Design review of a minibinder against acylphosphatase

The binder covers a surface of Hyphomicrobiales acylphosphatase where a helix lies alongside beta strands. The helix carries several acidic side chains and a tryptophan, the strands offer backbone for hydrogen bonding, and nonpolar residues line the seam between them.

Target sequence: MSDLLTIHVLIEGRVQGVGYRAWCADEAIARDLSGWVRNLKSGAVEAVFSGNKETVSDMLDAVWHGPRFARVRTVNELDVVEPSNGSFEIRDTA

Starting binder, 66 residues: SLDELYEEYAPYLSEENRRIIRKILRRGERYPPEERFRHMLRSVRRFLSREETEIFRRLYRKHFGQ

Computed backbone of the complex, before any changes:
Amino acid sequence: MSDLLTIHVLIEGRVQGVGYRAWCADEAIARDLSGWVRNLKSGAVEAVFSGNKETVSDMLDAVWHGPRFARVRTVNELDVVEPSNGSFEIRDTA
Amino acid sequence: SLDELYEEYAPYLSEENRRIIRKILRRGERYPPEERFRHMLRSVRRFLSREETEIFRRLYRKHFGQ
């Protein structure tokens, strides 16, 4: 069985108001990843991805590109994460 | 260069981890040179073993003077 990996990221740049969360959820679901995405009041997008190690790595590449009108400046991996299971969801703005 | 680092690192890695490392290096290049090690190392630590991470640290220092 493949090892599951969970990664927690803070995404900064022009990433709100450009369809980022919906795009992110669609990409994660297409790749069979668990987790969630939400806007932060700071203007950042926060996400958790859980799944196959290489799939999570590929998702990080996708996150850097984002949807067509996004301009991602940084993707910071955070140290503390808990594994996620179930369907990928969009969470309320925090 | 990062290409030279990769060539020296690859023999320590599985095929899967070689693919993962190439992506980590590519993503890290988006940052200014002075920030690359921090961003790359954090990701290496997440995806690879402790032993593989220490090899990365040593090789990065060798090639870039960290």

The binder's helix 2 runs along the target helix from K53 to W64, the following loop reaches target T74 and V75, and helix 3 meets the strands and the seam. All structures here are computed rather than measured, as is every verdict on whether a swap strengthens, weakens or preserves binding. Each mutant is compared with the parent sequence, meaning the best design so far.

Modeling suggests that with R42Q, in helix 3, the binder gains affinity for the target. Both arginine and glutamine rest against target E77 and hydrogen-bond to its backbone, so the contacts do not explain the gain. Q42 joins the parent sequence.

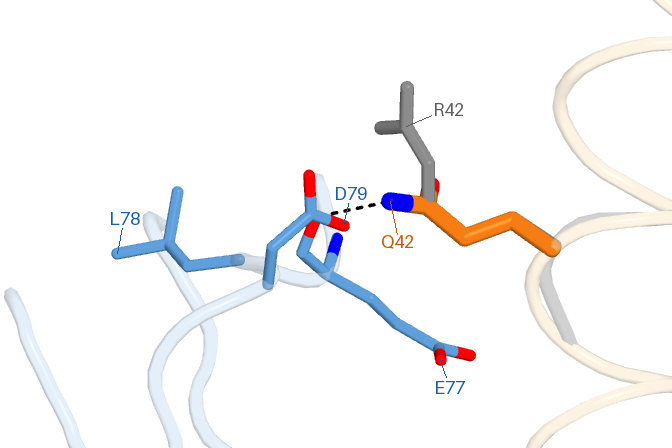
R42Q beside target E77, L78 and D79, with the old side chain in gray, the new one in orange and target residues in blue. Here and below, any dashes link polar atoms that lie close in one sampled model; the text goes by what most predictions agree on, which may be fewer bonds.

Relative to the parent sequence, R27V in helix 2 makes a far poorer predicted binder. R27 forms a salt bridge with target D61, hydrogen-bonds to the backbone of S57 and lies against L60 and W64. Valine probably lacks the reach and charge for this work, and the mutant cannot be placed reliably on the target.

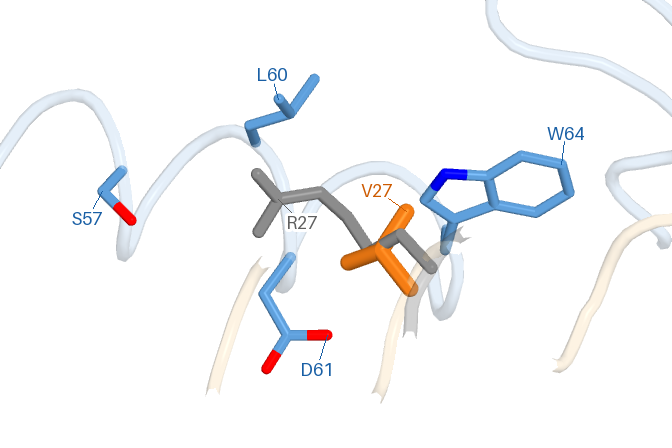
R27V with target S57, L60, D61 and W64.

Consider R46P, in helix 3. Predicted affinity is sharply lowered. R46 touches target L5 and I7 and hydrogen-bonds to the backbone of L78, while the mutant has no dependable bound arrangement. Proline lacks a backbone amide hydrogen and may distort the helix.

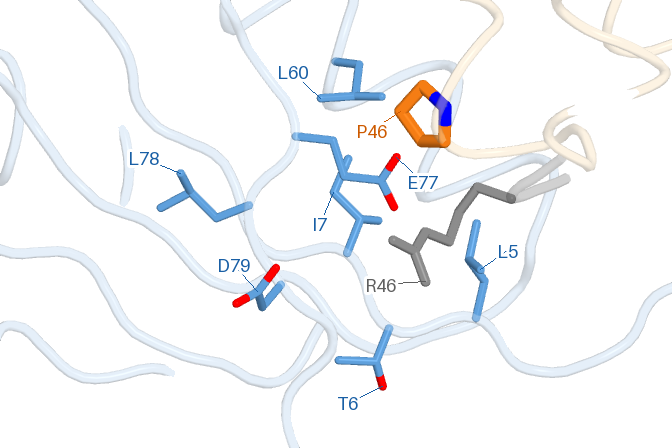
R46P near target L5, I7 and E77 to D79.

R30E, in helix 2, is worth a look because it greatly impairs modeled binding. Either side chain contacts target W64, and binder E16 even gains a contact with target K53. Packing therefore does not account for the loss, which may come from bringing negative charge toward an acidic helix.

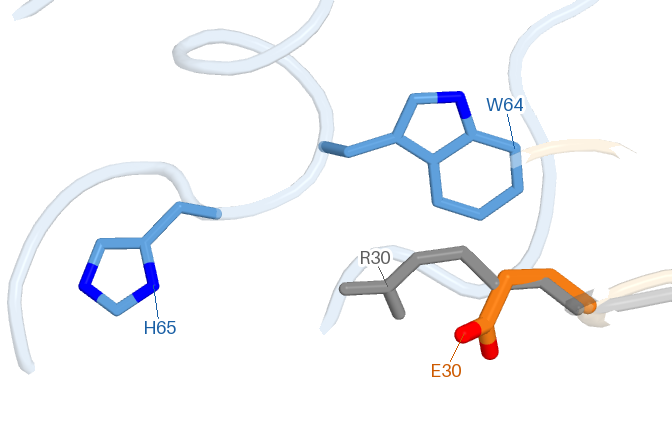
R30E beside target W64 and H65.

Per the model, Y31T in the loop probably lowers affinity a great deal. Tyrosine lies against target W64 and T74 and hydrogen-bonds to the backbone of V75. Threonine seems too short to span helix and strand, and the binder's position becomes uncertain.

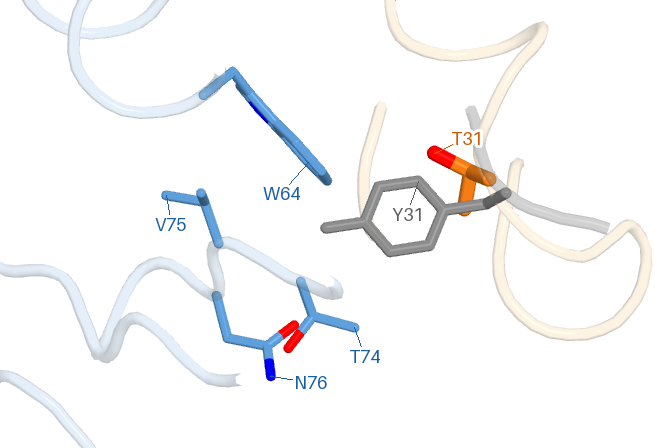
Y31T laid onto the earlier design's pose, with target W64, T74, V75 and N76.

Modeling suggests that with K23R, in helix 2, the binder retains about the same affinity. Arginine keeps lysine's salt bridge to target D58, adds another to D61, and rests against both acids and S57. The additions bring no clear benefit, perhaps because binder R26 and R27 already pair with target D61. The parent sequence keeps K23.

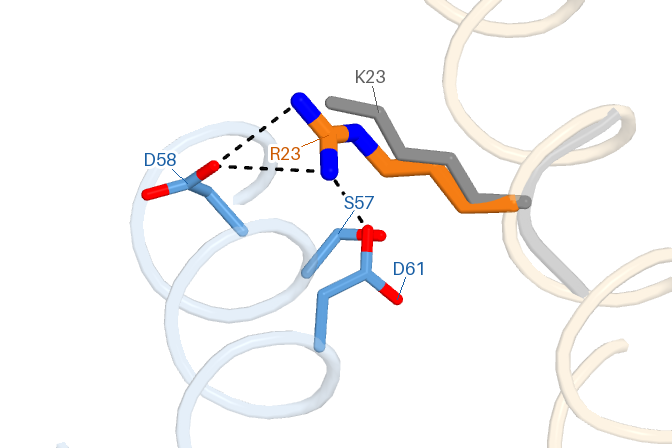
K23R with target S57, D58 and D61.

Compared with the parent sequence, R26Y in helix 2 is predicted to make a much weaker binder. Neutral tyrosine cannot reproduce the salt bridge from R26 to target D61, a plausible reason why no trustworthy complex emerges.

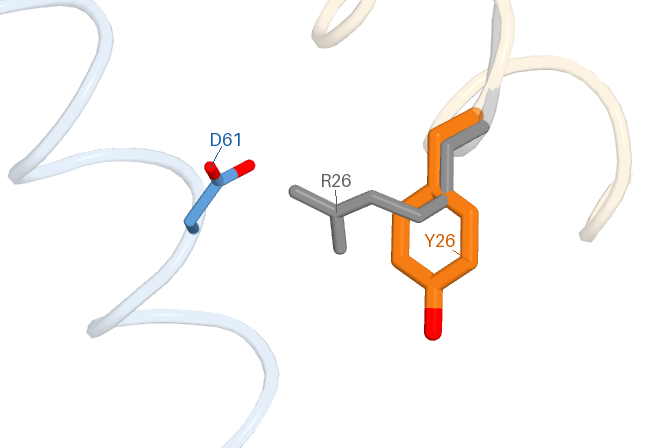
R26Y beside target D61.

Consider Y31E, in the loop. Computed affinity falls steeply, and the binding geometry is unresolved. Glutamate removes the ring that meets target W64 and T74 and adds a negative charge. Since neutral threonine also fares badly, loss of the tyrosine's contacts is the simpler explanation.

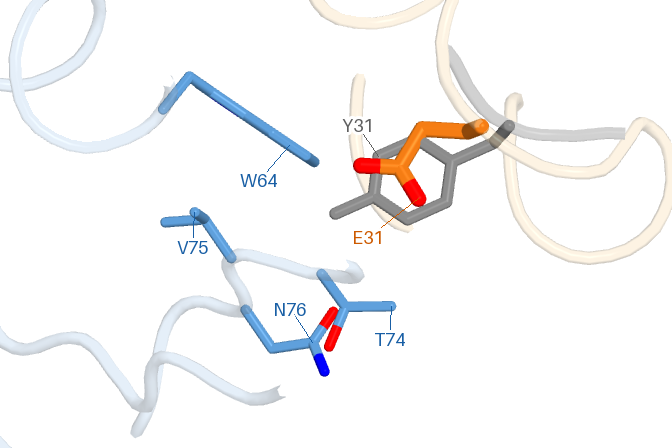
Y31E with target W64, T74, V75 and N76.

F47I, in helix 3, deserves a look because it severely impairs predicted binding. Phenylalanine sits in the seam among target L5, I7, K53, V56, S57 and L60. Isoleucine is also nonpolar, but its smaller, branched shape probably fills this space poorly, and the model finds no convincing placement.

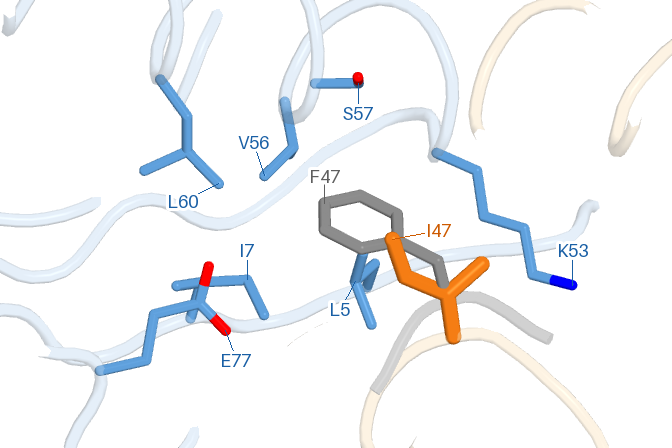
F47I among target L5, I7, K53, V56, S57 and L60.

Per the model, R27I in helix 2 probably costs much of the affinity. As with valine, the bound position is unreliable. A somewhat larger nonpolar group apparently cannot replace an arginine that both lies along target L60 and W64 and pairs with D61.

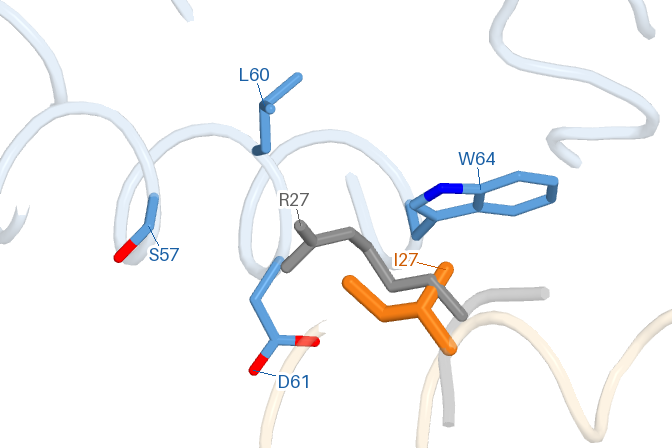
R27I with target S57, L60, D61 and W64.

Modeling suggests that with Q42Y, in helix 3, the binder loses a great deal of affinity. Tyrosine trades glutamine's hydrogen bond to the backbone of target E77 for bonds to L78 and D79, while touching E77 and L78. Binder E16 and R46 also gain contacts with target K53 and V80, respectively. This richer-looking interface leaves the loss unexplained, and Q42 stays.

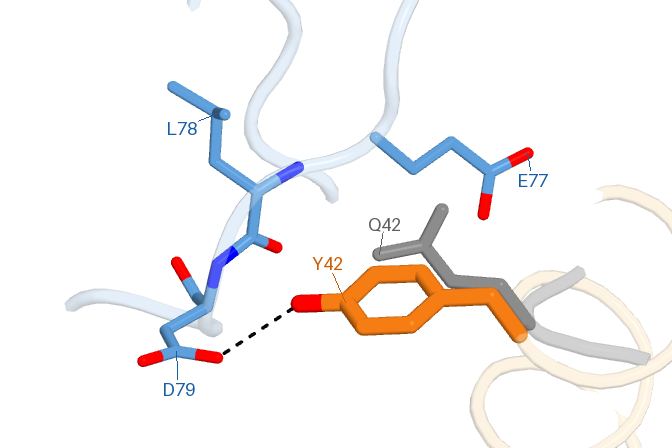
Q42Y beside target E77, L78 and D79.

Relative to the parent sequence, F47W in helix 3 makes a far poorer binder in the model, with no reliable docked position. Tryptophan may be too bulky for the space that phenylalanine occupies between target L5, I7, V56 and L60. Together with the isoleucine mutant, this suggests a pocket that is selective for shape.

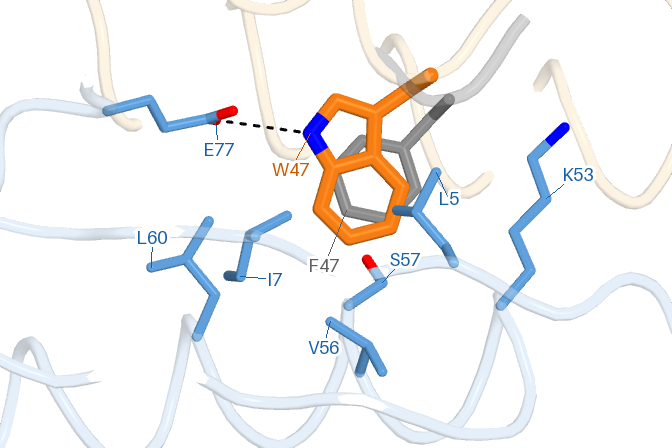
F47W among target L5, I7, K53, V56, S57 and L60.

Consider N17R, in helix 2. Expected affinity is greatly lowered. Asparagine hydrogen-bonds to target K53, whereas arginine would put a long, positive side chain near that lysine. Repulsion or crowding is plausible, though the mutant's placement is too uncertain to tell.

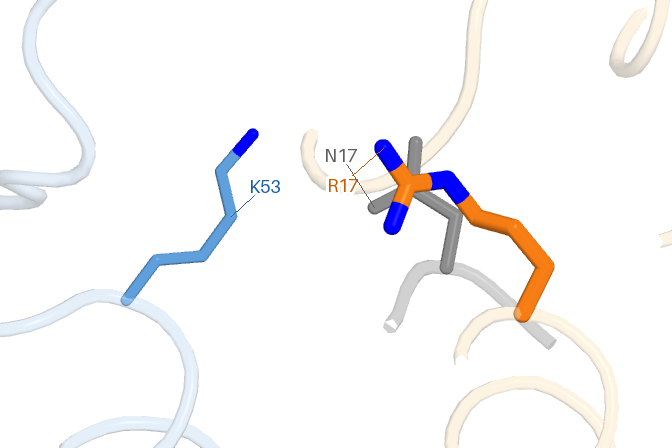
N17R beside target K53.

S43L, in helix 3, merits attention because it impairs modeled binding. Serine's hydrogen bond to target E77 disappears, and leucine only grazes I7, L60 and E77. Nearby contacts shift too: although some are gained, binder F47 loses target I7, and binder R46 loses its bond to the backbone of target L78. The larger side chain may disturb how the helix sits.

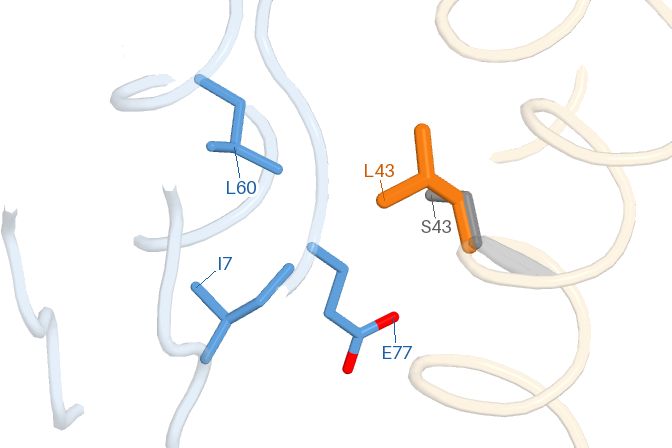
S43L with target I7, L60 and E77.

Per the model, R26M in helix 2 probably lowers affinity. The salt bridge to target D61 is lost, and methionine finds no lasting contact in its place. The penalty is milder than with tyrosine, but both mutants point to the value of that charge pair.

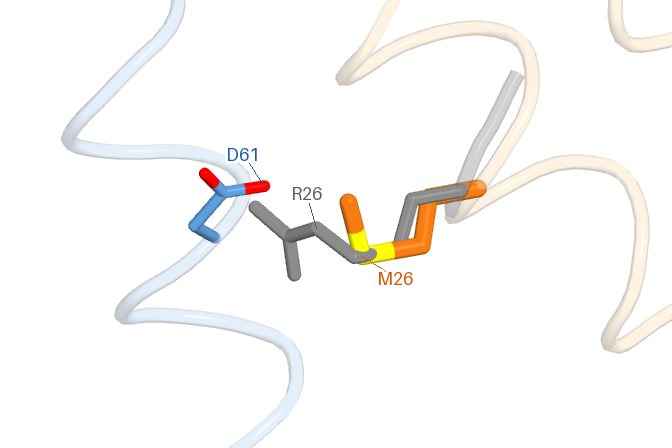
R26M beside target D61.

Modeling suggests that with R46L, in helix 3, the binder gains a great deal of affinity. Leucine gives up arginine's contact with target L5 and its hydrogen bond to the L78 backbone, settling against I7 and E77. A compact nonpolar side chain may suit this edge of the seam better than a flexible charged one, and leucine, unlike proline, favors a helix. L46 joins Q42 in the parent sequence.

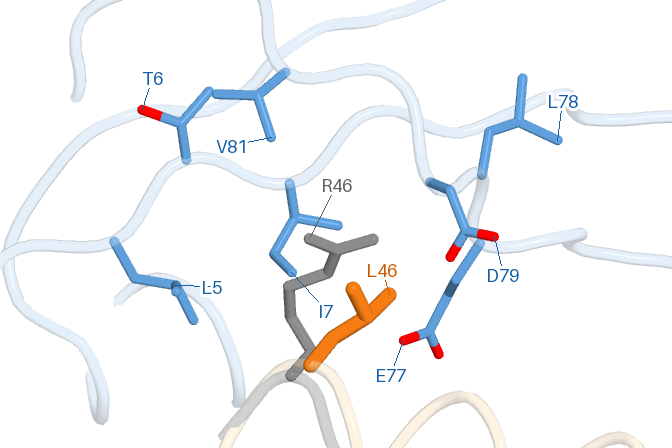
R46L near target L5, I7 and E77 to D79.

Relative to the parent sequence, E16V in helix 2 makes a better predicted binder. Glutamate sits near the like charges of target D3 and E54, whereas valine rests against E54, so relief of repulsion is a likely cause. Elsewhere, binder I20 gains contact with target E54, and binder R30 and Q42 gain hydrogen bonds to target H65 and the L78 backbone, respectively. Binder Q42 and F47 lose their respective packing against target E77 and K53. V16 is carried forward.

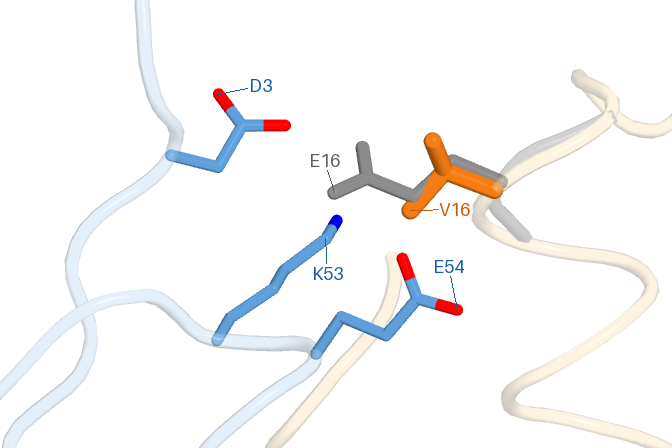
E16V with target D3, K53 and E54.

The best design overall combines E16V, R42Q and R46L. It is predicted to bind far better than the starting binder, and its interface is modeled with confidence.

Final sequence: SLDELYEEYAPYLSEVNRRIIRKILRRGERYPPEERFRHMLQSVRLFLSREETEIFRRLYRKHFGQ

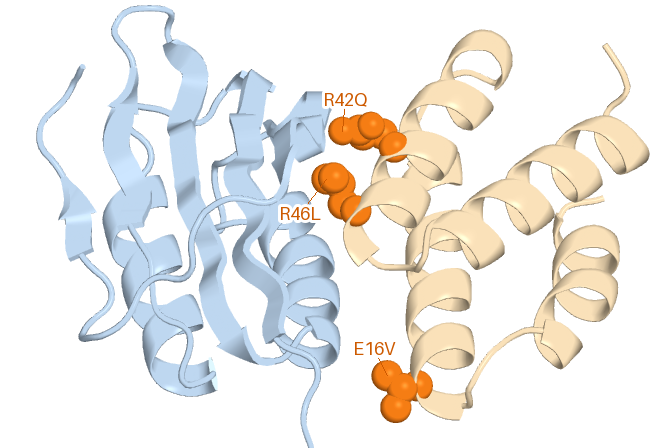
The whole final complex, with the target in pale blue, the binder in pale orange and the side chains changed by E16V, R42Q and R46L as orange spheres.

The predictions favor a binder that fits nonpolar side chains to the seam and presents positive charge to the acidic helix. At the seam, that means phenylalanine at binder position 47 and leucine at 46, with tyrosine at 31 linking target W64 to the strand. Along the helix, they favor arginine at 26 and 27 facing target D61, arginine at 30 beside target W64, and either lysine or arginine at 23. Uncharged residues do best at the other tested positions: valine at 16, asparagine at 17, glutamine at 42 and serine at 43.

The same predictions argue against glutamate at binder positions 16, 30 and 31, arginine at 17 beside target K53, proline at 46, and tyrosine at 42 or leucine at 43. They also disfavor trading F47 for a smaller or larger hydrophobic residue, and they give no reason to prefer a swap merely because it adds contacts.